Client: The target is an Immunity protein 40 domain-containing protein from Pseudomonadota: MTFLPPELALQSISHREIVLPLNAAIEAVDYFASKQIHILGWEGWILAEDGRVGHGSAPQGTTNLEDLSPLDAAELCRQTIPIAAREWSRDHPDSTDRLHFCITILCEPVPKIART

The starting minibinder is: NVVLIELDDGSILRVRVIERDGIPILEMEWQGKITELEYFVGSIYPFRANGQLYYLYTTEDEEGRLQARLEPLKQ

Predicted complex (target, then binder):
Amino acid sequence: MTFLPPELALQSISHREIVLPLNAAIEAVDYFASKQIHILGWEGWILAEDGRVGHGSAPQGTTNLEDLSPLDAAELCRQTIPIAAREWSRDHPDSTDRLHFCITILCEPVPKIART
Amino acid sequence: NVVLIELDDGSILRVRVIERDGIPILEMEWQGKITELEYFVGSIYPFRANGQLYYLYTTEDEEGRLQARLEPLKQ
């Protein structure tokens, strides 16, 4: 995962996608904004204690709108991700599942992708 | 159904879910301009009007009808 600082990349629960808990997700959004990397959107991933990942009823947001600048897309994520986290926790007060945020960015194809 | 949201300038944002080839689509119409994005219940969508950026929250009521509210992006 070559687009994130190692401290953030290590927190991703996926090898292929950027999937981070709330605080790391916000740090990643800020990092992408600082590099003017365009964020296309985010999708909630619900991680069970046994490691299964669910997507049903998970919140999501899109920032892939024409003429949306990288800074605007980041600001949308910065404001909507915490709201979604708060609302999910309110709606699932007894759940042991943990909400993560898969962040999709616009990037040039990278010829070599780390397999391990 | 259609959700009507009045902006500060008196213009109307019309929001509805349509179907295209079996895929639900969120349609936002404002002053004759149409934006279409894939619809997922409970999703948050960007909207721009008059130089202002908003986020549109969507939910469904008990009967499955679209509900939506528009919030300006905070500075």

Consultant: All structures and binding effects here are computed estimates that still need experimental confirmation.

Client: Binder M28 and I34 have no steady target contact, while K74 hydrogen-bonds through its backbone to target Q79. Does M28L/I34T/K74Q cost us any binding?

Consultant: No, predicted binding holds. Binder L28 and T34 make no steady contact either, and Q74 keeps the backbone bond. The start remains the running best.

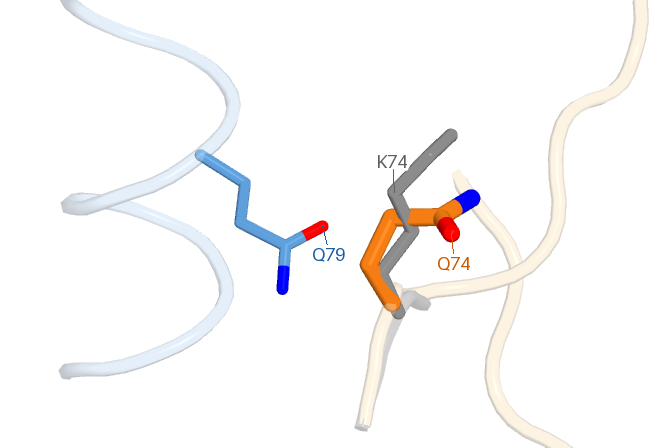
K74Q beside target Q79, with the old side chain gray, the new one orange and the target blue. These views use one predicted model apiece and draw its polar contacts as dashes; the text counts only contacts that most of the models share.

Client: Binder loop residue F40 rests against target Q60. With F40T, would binding get stronger?

Consultant: No, it is predicted to stay about the same. Threonine still touches target Q60 and adds a hydrogen bond to it, while binder S43 settles against it too, perhaps offsetting the lost ring. We keep F40.

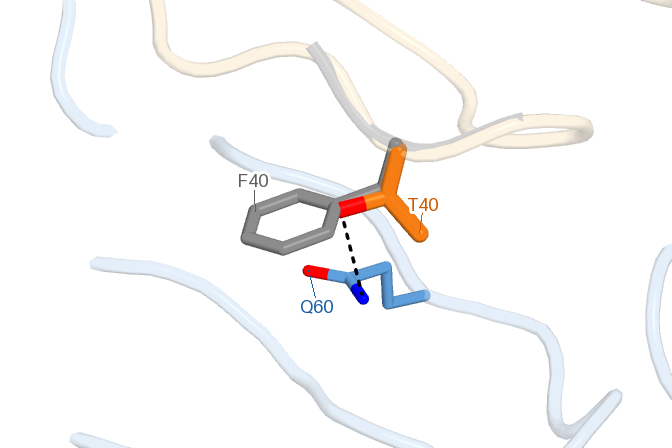
F40T beside target Q60.

Client: T35, on binder strand 4, only grazes target L65. True or false: T35V strengthens binding.

Consultant: False; predicted binding is essentially unchanged. Valine stays just as peripheral, so the hydroxyl it replaces probably matters little. Binder Y57 gains contact with target E87, but the running best stands.

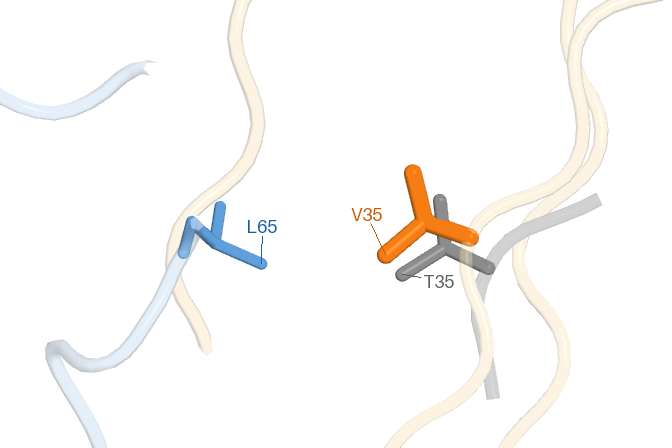
T35V beside target L65.

Client: G42, on binder strand 5, scarcely reaches target Q60. Say whether G42N hurts or helps.

Consultant: It helps greatly in the predictions. Asparagine hydrogen-bonds to the backbone of target S57, lies against P59 and pairs backbone to backbone with Q60. Binder Y57 also meets target E87. The short polar side chain probably anchors a stretch that glycine leaves flexible. This variant becomes the running best.

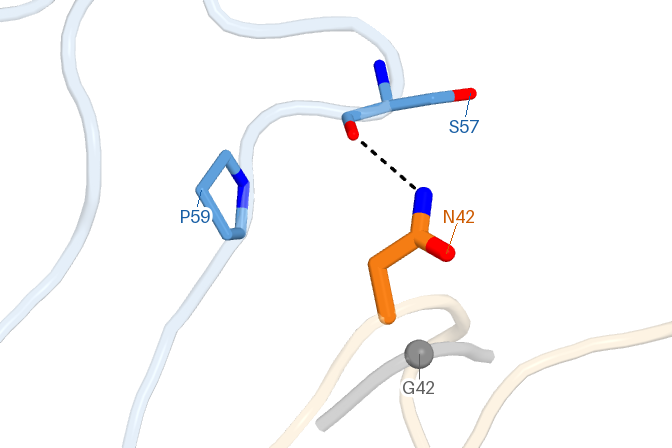
G42N with target S57 and P59.

Client: Next door, binder S43 brushes target Q60. Should I worry that S43N might wreck binding?

Consultant: Yes, binding is predicted to worsen sharply. The asparagine contacts target Q60 and hydrogen-bonds to T63, but binder N42 loses its bonds to target S57 and Q60, and binder I44 trades backbone pairing with target Q60 for G61. The larger side chain seems to push the strands out of alignment. We keep S43.

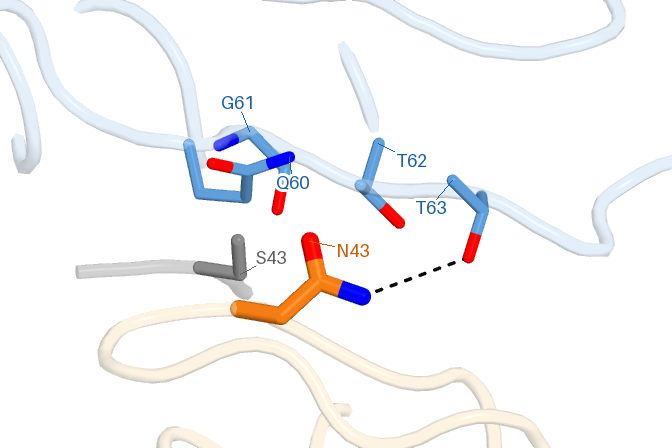
S43N with target Q60, G61, T62 and T63.

Client: Binder P46 nestles against target T62, L65 and L76. Binder Y57 touches target E87, with which binder R69 forms a salt bridge. Does P46I/Y57N/R69H cost us anything?

Consultant: Yes, much of the predicted binding is lost. The binder cannot be placed reliably, so its new contacts are unknown. Losing proline's compact fit or arginine's charge could matter, but no edit can be singled out. None is kept.

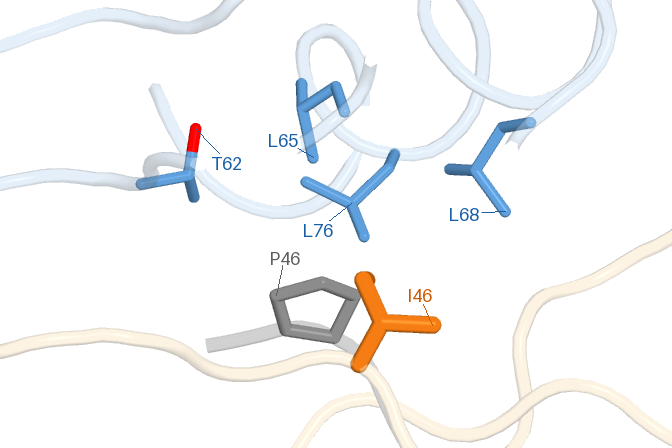
P46I with target T62, L65, L68 and L76.

Client: Binder F40 touches target Q60, binder Y45 lies against target T62, and binder R69 pairs with target E87. Would F40Q/Y45Q/R69Y make binding stronger?

Consultant: No, it is expected to weaken instead. Both glutamines only skim the target, and the salt bridge disappears. Binder N42 loses its hydrogen bonds, and binder I44 again shifts toward target G61. Lost packing and charge pairing may both contribute. The running best stands.

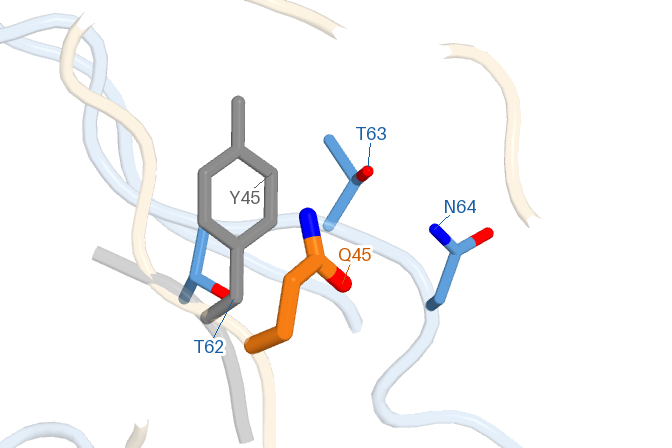
Y45Q with target T62, T63 and N64.

Client: Binder loop residue K74 has that backbone bond to target Q79. True or false: K74Q alone strengthens binding.

Consultant: False; modelled binding hardly moves. Glutamine keeps the bond, as one might expect when the main chain supplies it. We keep K74.

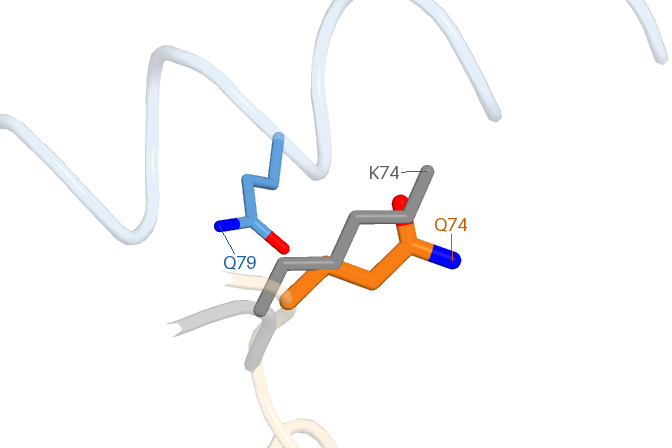
K74Q beside target Q79.

Client: Binder S43 brushes target Q60, binder R48 forms a salt bridge with target D72, and binder Y55 covers target T80 and I83. Does S43N/R48E/Y55N hurt or help?

Consultant: It hurts predicted binding badly, and no dependable complex emerges. Glutamate could repel target D72, and asparagine offers the helix less surface than tyrosine. However, S43N is already damaging alone, so their share is uncertain. None is carried forward.

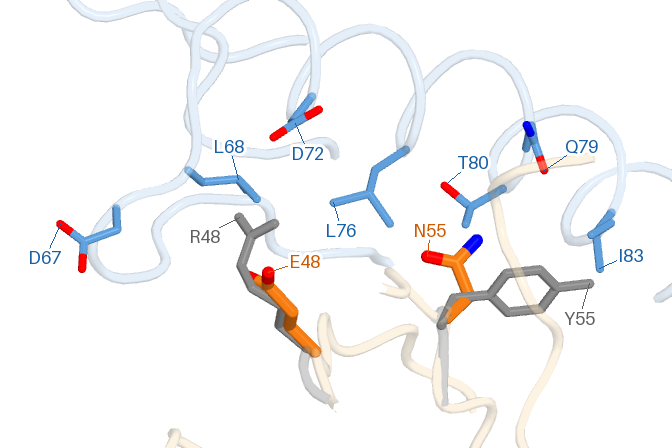
Y55N and R48E laid onto the earlier design's pose, with target residues including D72, T80 and I83.

Client: The ring of binder Y45 lies against target T62. I'm worried about Y45Q on its own. Should I be?

Consultant: Yes, binding is predicted to fall steeply. Glutamine only grazes target T63 and N64. Binder I44 pairs with target G61 instead of Q60 and T62, and binder N42 releases target S57. The ring probably steadies the strand alignment, though the contacts don't explain why F40Q/Y45Q/R69Y suffers less. We keep Y45.

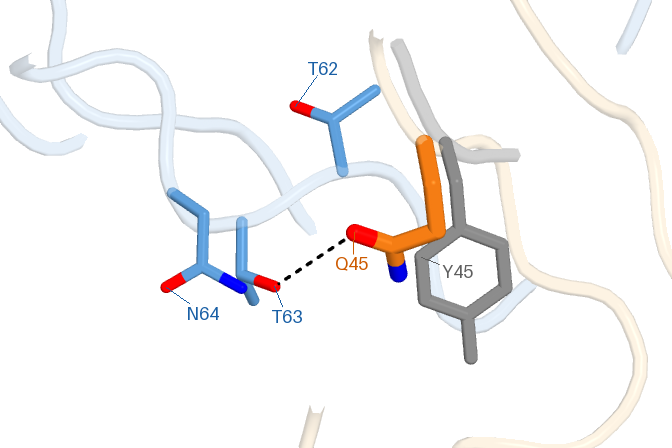
Y45Q with target T62, T63 and N64.

Client: Binder I44 pairs with the backbone of target Q60 and T62 and touches T80. Binder F40 and Y57 meet target Q60 and E87, respectively. Does F40V/I44M/Y57E cost us binding?

Consultant: Yes, the computed loss is large. Valine still meets target Q60 and methionine T80, but backbone pairing shifts to target G61, and binder N42 loses its hydrogen bonds. Binder E57 also puts a negative charge near target E87. Repulsion and misalignment are both plausible causes. The running best stands.

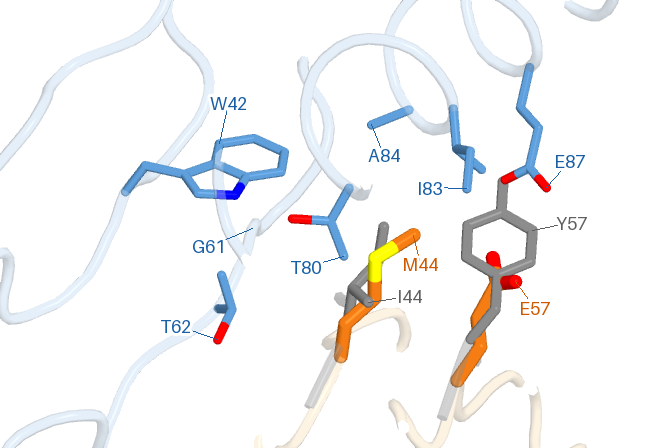
I44M and Y57E with target residues including G61, T62, T80 and E87.

Client: Binder S43 skims target Q60, binder I44 has its backbone pairing and contact with target T80, and binder A68 has no steady partner. With S43A/I44Y/A68V, would binding get stronger?

Consultant: Yes, it is predicted to get much stronger. Binder Y44 preserves the pairing with target Q60 and T62 while reaching W42, T80, I83 and A84. Binder A43 remains marginal, V68 has no steady contact, and Y57 leaves target E87. The broad ring spanning the target's strand and helix is a plausible explanation, although no variant isolates it. All three edits join G42N in the running best.

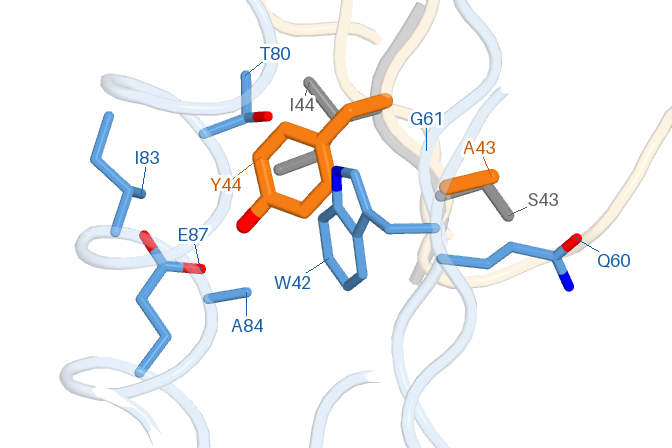
I44Y and S43A with target residues including W42, Q60, T80, I83 and A84.

Client: Binder L37 touches target L65, binder N42 engages target S57, P59 and Q60, and binder K74 bonds to target Q79. True or false: L37I/N42V/K74Y strengthens binding.

Consultant: False; predicted binding gets weaker. Isoleucine meets target N64, and tyrosine lies against target D72 and E75, hydrogen-bonding to D72. Valine retains target P59 and Q60, but its side chain cannot hydrogen-bond to S57, which may outweigh the new contacts. None is kept.

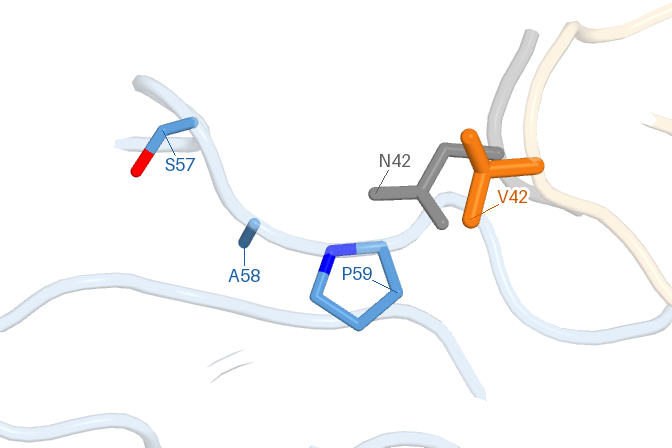
N42V with target S57, A58 and P59.

Client: Take binder N42 again, with its contacts to target S57, P59 and Q60. Say whether N42V alone hurts or helps.

Consultant: It hurts predicted binding severely. Valine merely brushes target G61, and binder R69 loses its salt bridge to target E87. With both glycine and valine faring worse, asparagine's amide looks important. The milder loss with L37I/N42V/K74Y suggests the accompanying edits partly compensate. We keep N42.

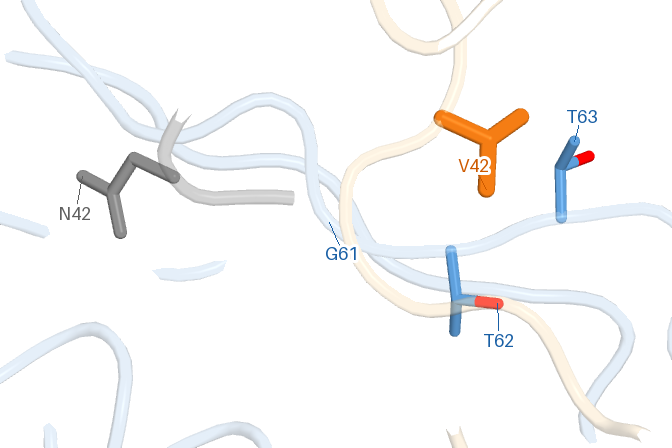
N42V with target G61, T62 and T63, the old binder laid onto the new pose.

Client: Binder T35 hardly reaches target L65. Should I worry about T35Y?

Consultant: No, it seems to leave predicted binding alone. Even tyrosine only grazes target L65, which, together with T35V, suggests a tolerant position at the rim. The running best stands.

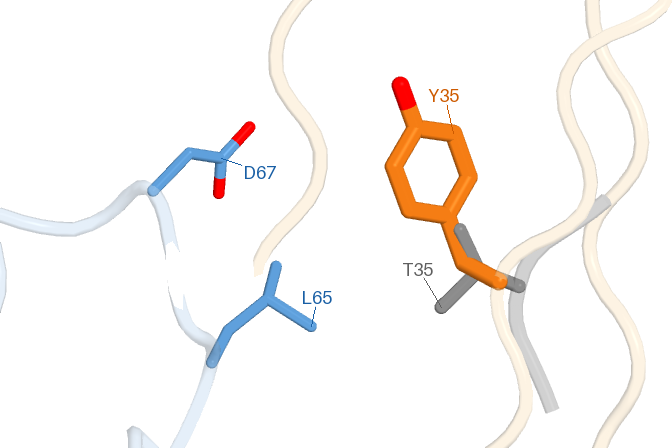
T35Y with target L65 and D67.

Client: L53, on binder strand 6, sits against D72 and L76 of the target helix. Does L53V cost us anything?

Consultant: Yes, a great deal of predicted binding. Valine touches target L68 and D72 but misses L76. Although binder R48, Y55 and K74 gain contacts, binder N42 loses target P59 and Q60, and binder Y44 loses target A84. The shorter side chain probably changes how the whole sheet sits. We keep L53.

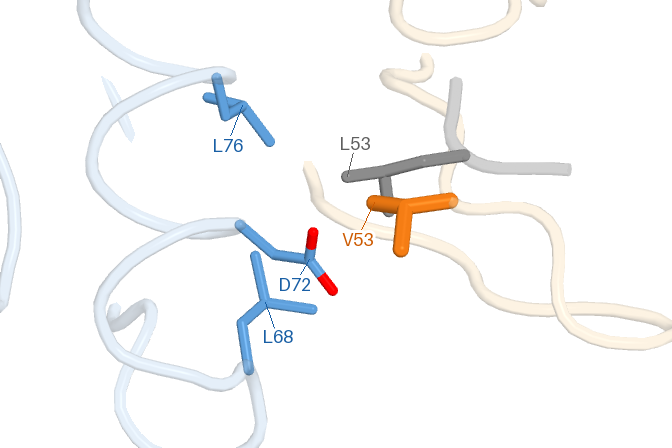
L53V with target L68, D72 and L76.

Client: Which design is best overall?

Consultant: The G42N/S43A/I44Y/A68V variant, which has a confidently modelled interface and is predicted to bind far better than the start: NVVLIELDDGSILRVRVIERDGIPILEMEWQGKITELEYFVNAYYPFRANGQLYYLYTTEDEEGRLQVRLEPLKQ

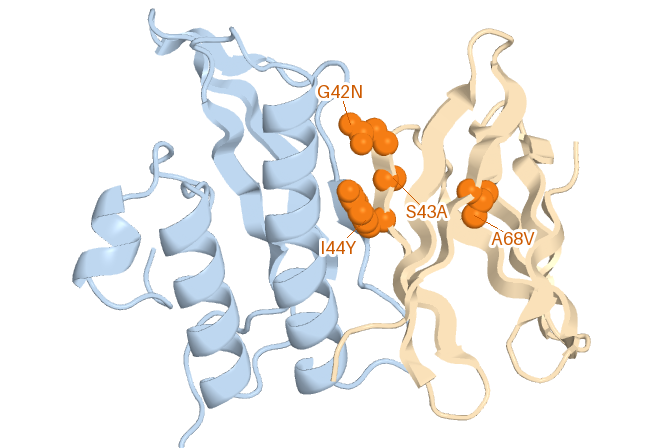
The whole final complex, target pale blue and binder pale orange, with side chains that differ from the start as orange spheres.

Client: What does this target want from a binder?

Consultant: The predictions favor a binder strand paired with target Q60 and T62. On that strand they favor asparagine at 42 to reach the backbone of target S57, a small residue at 43, and tyrosine at 44 to cover target W42 and the helix, though that tyrosine's support comes from a combined variant. They also prefer tyrosine to glutamine at binder 45, although it is not among the final design's main contacts, and leucine at binder 53 to reach target L76.

Around these, binder P46, Y55 and L73 supply largely nonpolar packing, while binder K33, R48 and R69 form salt bridges with target D67, D72 and E87, respectively. No variant isolates their contributions. Binder positions 28, 34, 35, 40 and 74 accept at least some substitutions.

The predictions argue against glycine or valine at binder 42, asparagine at 43 and a shorter side chain at 53, and less certainly against negative charges facing target D72 or E87. Above all, they favor preserving the strand alignment, since every variant that shifts the pairing to target G61 is expected to bind more weakly.